Client: One arginine on a helix of my target, a bacterial CBS domain-containing protein, meets polar, acidic and hydrophobic binder side chains alike. How does the starting minibinder sit around it?

Target: MTDERKIIRVVDVMKEKYDVVDGLSTVRDVLVHMRHVETKCVIVDKRDGNDEYGIVVLADIARHVLAVNKSPDRVSVYEIMTKPAVTVNPEMNIRHASRLFARLGLSRAPVVNGSGEIIGIVSHTDMVLKGMLKLI

Starting binder: MNEEIKKKLEELLEKVVEVYEKTPDKETAFRKAAQEINKLISNTDDEELIDKLQQVLDLYLKAKEKGDLEEFIEKFREFLKQ

A model of the two together, with the target as the first chain:
């Protein structure tokens, strides 16, 4: 980085529009009703205040449904989701978020604020194309 | 390692032990332990704490390869003695 005083935060590059689904939704329901396809994931809502968010990335659908020729009508989201989802804080430096993603093999993560609310989705692509370009 | 960072890591270890004791499904216990580590990394700008948490994550990933969360806890305790 040529300007060490300029820090790009997750909130500066994240997508603010995303889809939330119920764990009992079918894969078909997700594919038909997904509004924010550019996030390449859906968030699985908490069942109650003591629960954790889950996530289904589209690659999970490809691997666990399409590749094995299962009917999307017969697979519920909770069967293929990752729960708890790995989350990042909106104030996190994208350098550190990128390092975390690389180490955990993540392509994207929900962005969760201090009160536990999801406020966005951030991806490697967001951090490179929206973040690194601001630093060069 | 300074005292404040050591306290945060000790608190993290306590949370990991609690996850291990209260979560019978091994895969779920690993995911919950990882999330406790990730929460701390995500919520700080302290570069020294981040560096230490990355070393803790190294221990976690090695233990996960073996499927042995008890080994992670043991190695984490050893790490804190330094």
């Amino acid at each position: 980085m040529t300007d060490e005083r300029k820090i790009i935060r997750v909130v500066d590059v994240m997508k603010e529009k995303y889809d939330v689904v119920d764990g009992l939704s079918t894969v078909r329901d997700v594919l038909v009703h997904m509004r924010h396809v550019e996030t390449k994931c859906v968030i699985v809502d908490k069942r109650d205040g003591n629960d954790e968010y889950g996530i289904v990335v589209l690659a999970d659908i490809a691997r666990h449904v399409l590749a094995v020729n299962k009917s999307p009508d017969r697979v519920s989201v909770y069967e293929i989701m990752t729960k708890p989802a790995v989350t990042v804080n909106p104030e996190m430096n994208i350098r550190h978020a990128s390092r975390l993603f690389a180490r955990l093999g993540l392509s994207r993560a929900p962005v969760v604020n201090g009160s536990g609310e999801i406020i966005g989705i951030v991806s490697h692509t967001d951090m490179v194309l929206k973040g690194m370009l601001k630093l060069i | 390692m300074n005292e404040e960072i050591k306290k945060k890591l000790e608190e993290l270890l306590e949370k990991v032990v609690e996850v291990y004791e209260k979560t019978p499904d091994k895969e779920t216990a690993f995911r919950k332990a990882a999330q406790e580590i990730n929460k701390l990394i995500s919520n700080t700008d302290d570069e020294e704490l981040i560096d230490k948490l990355q070393q803790v994550l190294d221990l976690y990933l090695k233990a996960k390869e073996k499927g042995d969360l008890e080994e992670f806890i043991e190695k984490f305790r050893e790490f804190l003695k330094q």

Consultant: That is target R103, contacted by Q54, L57 and D58 on binder helix 3. Binder helix 2 lies along the target loop around P84 to N89. The structures and outcomes here all come from computation, and none has been checked by experiment. Each design is built on and compared with the reference, meaning the best so far.

Client: Can you tell me whether D45->W + L61->Y damages the interface?

Consultant: Yes, predicted binding suffers badly. Binder loop residue D45 originally forms a salt bridge with target R9, while L61 on helix 3 grazes target R103 and L104. With both aromatics, the binder has no reliable placement. Lost charge pairing or added bulk could be responsible.

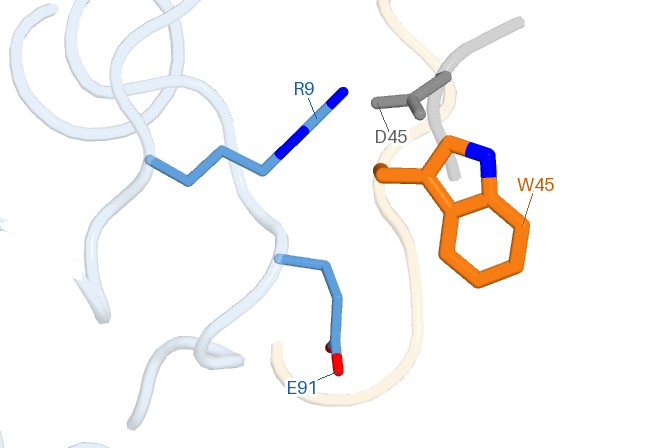
Binder D45->W, with the old side chain gray, the new one orange, and target R9 and E91 blue. The close-ups each come from a single predicted structure, whose polar contacts are dashed; the text follows the consensus of the predictions, so the two can differ.

Client: I'm tempted to drop Q54->E. Would I miss a better binder?

Consultant: Yes, keep it; it is predicted to bind better. On binder helix 3, Q54 rests against target R99 and hydrogen-bonds to R103. Glutamate has a similar shape but packs against and forms salt bridges with both arginines, so matching their positive charge probably explains the gain. This design becomes the reference.

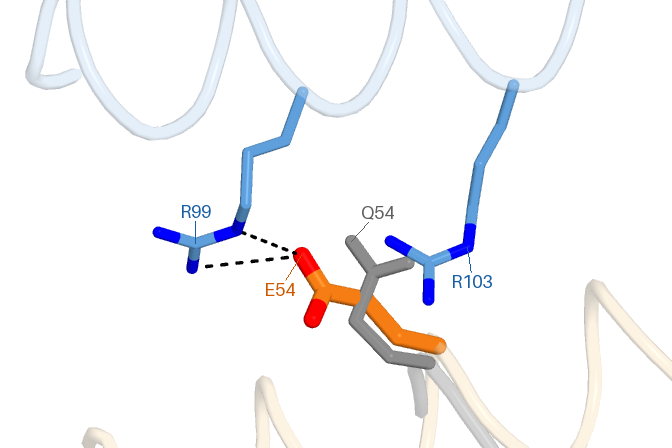
Binder Q54->E beside target R99 and R103.

Client: Real talk, is I41->M bad news for binding?

Consultant: Yes, modelled binding suffers. On binder helix 2, either side chain only skims target M92 and L100, so flexible methionine adds little packing. Binder N38 gains a hydrogen bond to the target's T87 backbone, but binder S42 loses its bond to the N89 backbone, possibly a poor trade.

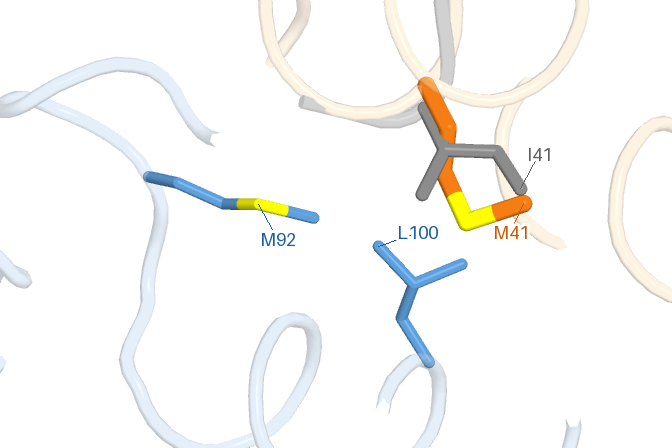
Binder I41->M beside target M92 and L100.

Client: Does L57->I harm the interface?

Consultant: Yes, binding is expected to weaken. Binder L57 lies against target R103 and L104, whereas isoleucine merely brushes L100. Branching closer to the backbone seems to spoil the fit, despite a new backbone hydrogen bond between binder E54 and target R103.

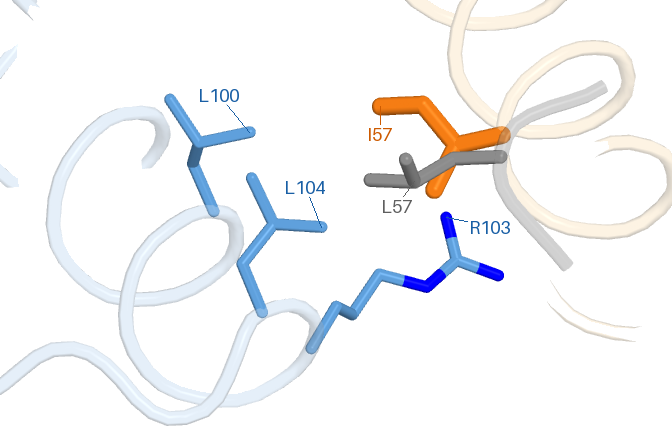
Binder L57->I with target L100, R103 and L104.

Client: Would skipping L61->K cost me a better binder?

Consultant: No, drop it; predicted binding declines steeply. In the reference, binder L61 leans on target R103, but the lysine design has no dependable pose. A positive charge beside that arginine is plausibly repelled.

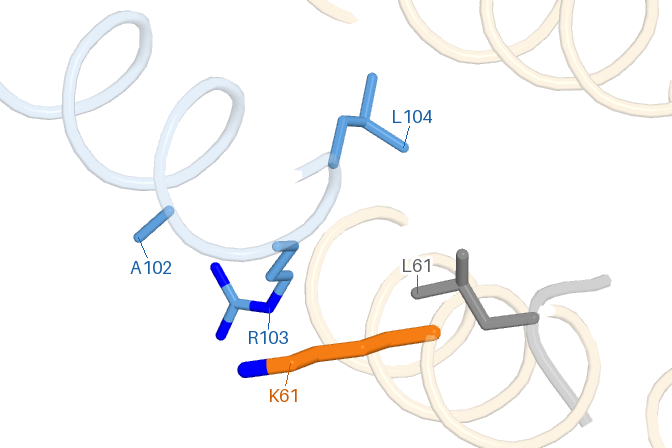
Binder L61->K with target A102, R103 and L104.

Client: Frankly, is R31->N + L57->I bad news?

Consultant: Yes, computed binding falls. On binder helix 2, R31 touches target P84, and N31 reaches K83 too. Binder I57 keeps target R103 but loses L104. Elsewhere, binder I41 settles against target L100, and binder S42 loses its hydrogen bond to the target backbone. Since L57->I hurts alone, it is the likelier cause.

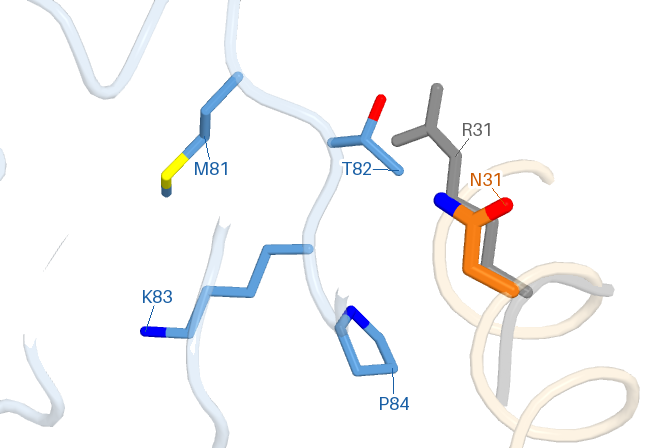
Binder R31->N near target K83 and P84.

Client: Would E47->Y damage the interface?

Consultant: Yes, severely, according to the prediction. E47, early in binder helix 3, hydrogen-bonds to target H96. Tyrosine leaves the binding arrangement uncertain, so I can only infer that a bulky neutral ring replaces that carboxylate poorly.

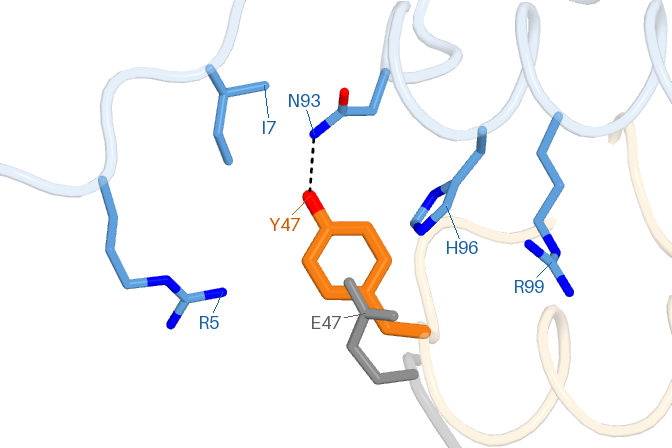
Binder E47->Y near target N93, H96 and R99.

Client: If I leave out I41->M + L57->I, am I missing an improvement?

Consultant: No, leave it out; expected binding drops sharply. Binder I41 lightly touches target M92 and L100, and binder L57 meets target R103 and L104, but no convincing complex emerges once both change. Each substitution is unfavorable alone, and their costs appear to accumulate.

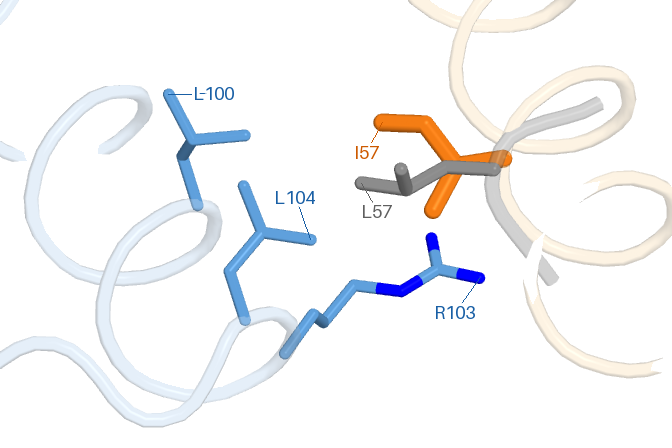
Binder L57->I beside target L100, R103 and L104.

Client: Is D45->S + L57->I trouble for binding?

Consultant: Yes, predicted binding suffers greatly, with no trustworthy pose. Serine cannot reproduce binder D45's salt bridge to target R9, which may compound isoleucine's poorer fit at target R103 and L104. The reference still carries only Q54->E.

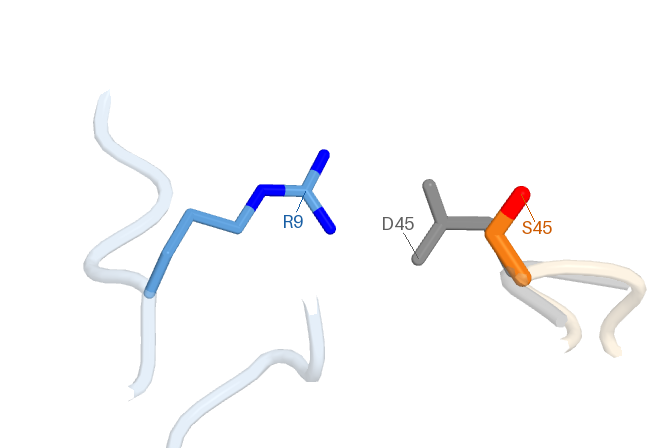
Binder D45->S near target R9, with the variant laid onto the earlier design's pose.

Client: Can you say whether R31->N + N38->A hurts the interface?

Consultant: No, it benefits modelled binding greatly. Where binder R31 only meets target P84, N31 also packs against K83 and hydrogen-bonds to its backbone. Further along helix 2, A38 retains N38's contact with target L100 but gives up V86. Binder Q35 gains hydrogen bonds to target E52 and the A85 backbone, plus contact with P84. Smaller side chains may let the helix settle against this loop, though neither substitution appears alone to earn the credit. Both join the reference.

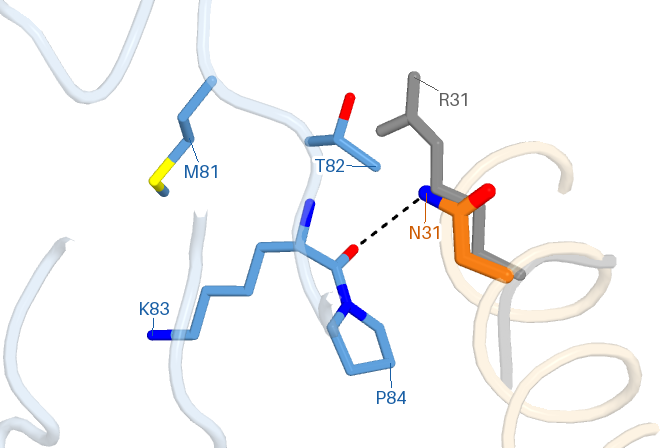
Binder R31->N with target M81, T82, K83 and P84.

Client: I might cut S42->L from the panel. Would I lose a stronger binder?

Consultant: No, cut it; computed binding declines heavily. S42 on binder helix 2 nestles against target V88 and M92 and hydrogen-bonds to the N89 backbone. Leucine keeps that packing and adds target L100, but loses the bond. Binder N31 also lets go of target K83, and binder Q35 of target E52, suggesting that the bulk displaces the helix.

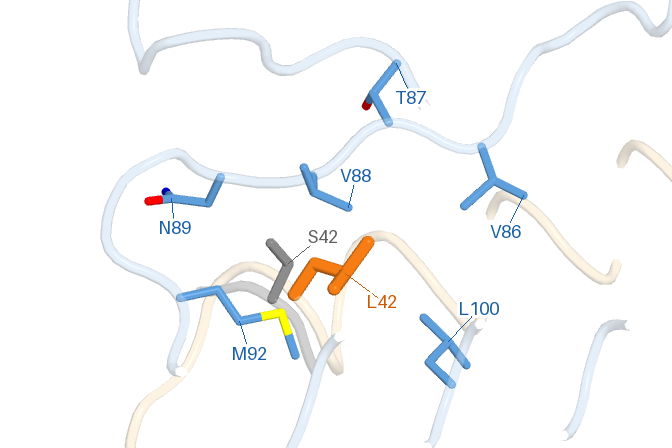
Binder S42->L among target V88, N89, M92 and L100.

Client: Plainly, is T28->L bad news?

Consultant: No, the prediction is neutral. On binder helix 2, threonine and leucine alike scarcely reach target K83 and P84, so the extra hydrophobic surface apparently goes unused. The reference keeps T28.

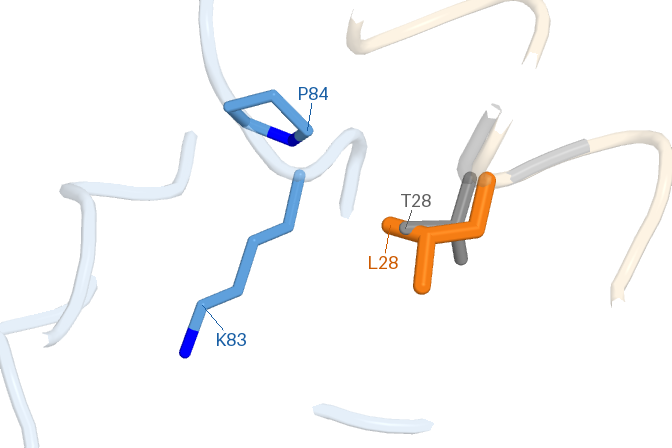
Binder T28->L near target K83 and P84.

Client: Does A38->S weaken the interface?

Consultant: No, binding is expected to hold. Both small binder side chains sit against target L100, and the hydroxyl adds no evident hydrogen bond to the target. A38 stays.

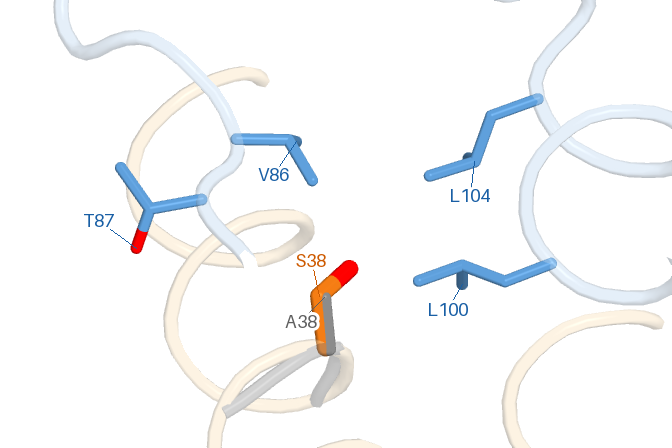
Binder A38->S with target V86, T87, L100 and L104.

Client: Would discarding D45->T + L57->K mean missing a better binder?

Consultant: No, discard it; predicted binding is far poorer, and the pose is unresolved. Threonine removes the charge that pairs binder D45 with target R9, while lysine puts a positive charge where leucine meets target R103 and L104. Either could be costly.

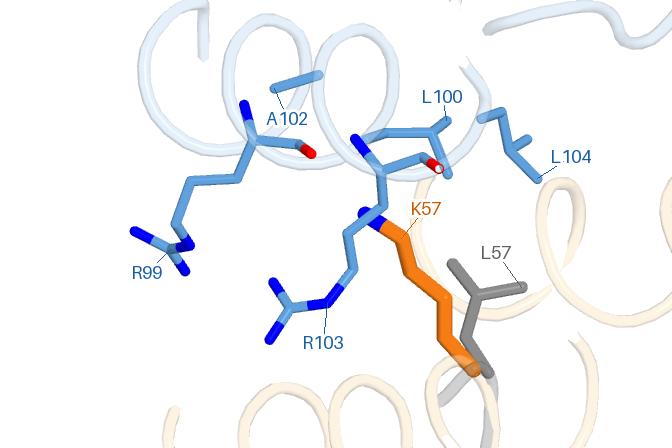
Binder L57->K near target L100, R103 and L104, with the variant laid onto the earlier design's pose.

Client: Honestly, is I41->F + E71->L bad for binding?

Consultant: No, it is neutral news in the model. Unlike binder I41, with its glancing contacts, F41 packs against target M92, H96, R99 and L100. Position 71, on binder helix 4, has no lasting target contact either way. Binder E47 and Y60 gain packing on target H96 and L104 respectively, and binder D51 forms a salt bridge with target R99, while binder L61 loses target R103. The contacts don't explain the lack of gain, and neither substitution is kept.

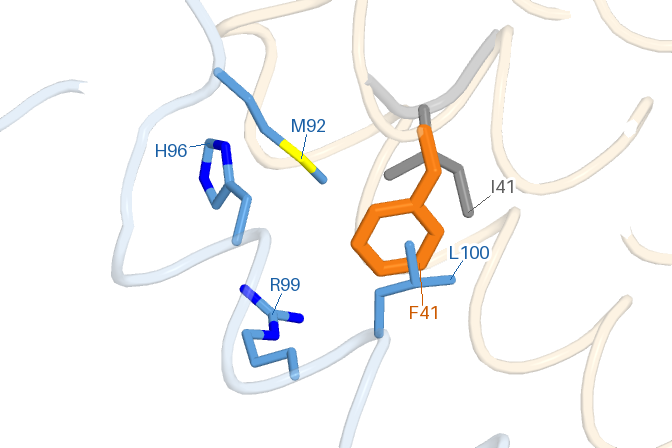
Binder I41->F among target M92, H96, R99 and L100.

Client: Would you expect Q35->N + L61->E to damage the interface?

Consultant: Yes, modelled binding suffers badly. Binder Q35 hydrogen-bonds to target E52 and the A85 backbone and touches P84; the shorter asparagine hardly reaches them. Binder E61 swaps leucine's packing for a salt bridge with target R103, but binder E54 loses its own bridge and packing there, gaining only a backbone hydrogen bond. The acids may compete, though the substitutions' effects can't be separated.

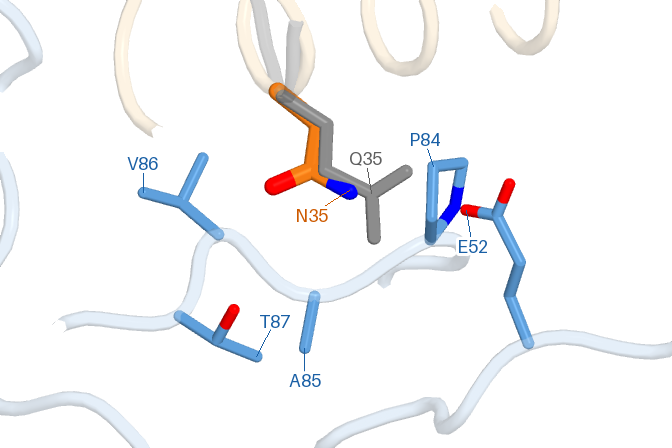
Binder Q35->N near target E52, P84 and A85.

Client: Would dropping K62->E forfeit a better binder?

Consultant: No, it is predicted to bind about the same. Neither lysine nor glutamate at this spot on binder helix 3 engages the target consistently, which probably explains why reversing the charge matters little. K62 stays.

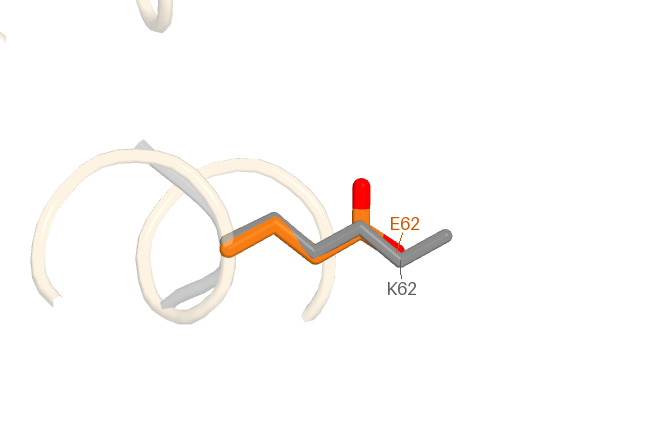
Binder K62->E, with no target residue close enough to be drawn.

Client: Which design comes out best overall?

Consultant: The one carrying R31->N + N38->A + Q54->E. Its predicted binding is far better than the starting design's, and its interface is modelled with confidence.

Final binder: MNEEIKKKLEELLEKVVEVYEKTPDKETAFNKAAQEIAKLISNTDDEELIDKLEQVLDLYLKAKEKGDLEEFIEKFREFLKQ

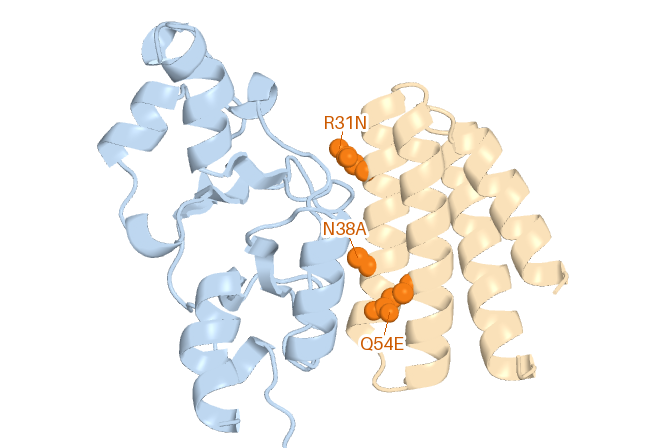
The whole final complex, with the target pale blue, the binder pale orange, and side chains that differ from the start as orange spheres.

Client: So what does this target want from a binder?

Consultant: Against the target helix, the predictions favor acids with leucines alongside: binder E54 pairs with target R99 and R103, binder D58 pairs with R103 too, and binder L57 and L61 supply packing. They also favor keeping binder E47 for target H96 and binder D45 for target R9, although D45 changes only alongside other substitutions and D58 is never varied.

Along the target loop, they favor polar side chains sized to hydrogen-bond to its backbone, namely binder N31, Q35 and S42, with a small alanine or serine at binder position 38. Binder positions 28 and 62 tolerate the substitutions tried, and position 41 appears to accept phenylalanine, though methionine fares worse.

On the binder, they argue against lysine facing the target's R103, isoleucine at 57, leucine at 42, tyrosine at 47, and shortening Q35 while adding an acid at 61. A new contact is unlikely to improve predicted binding when it costs an existing hydrogen bond or salt bridge.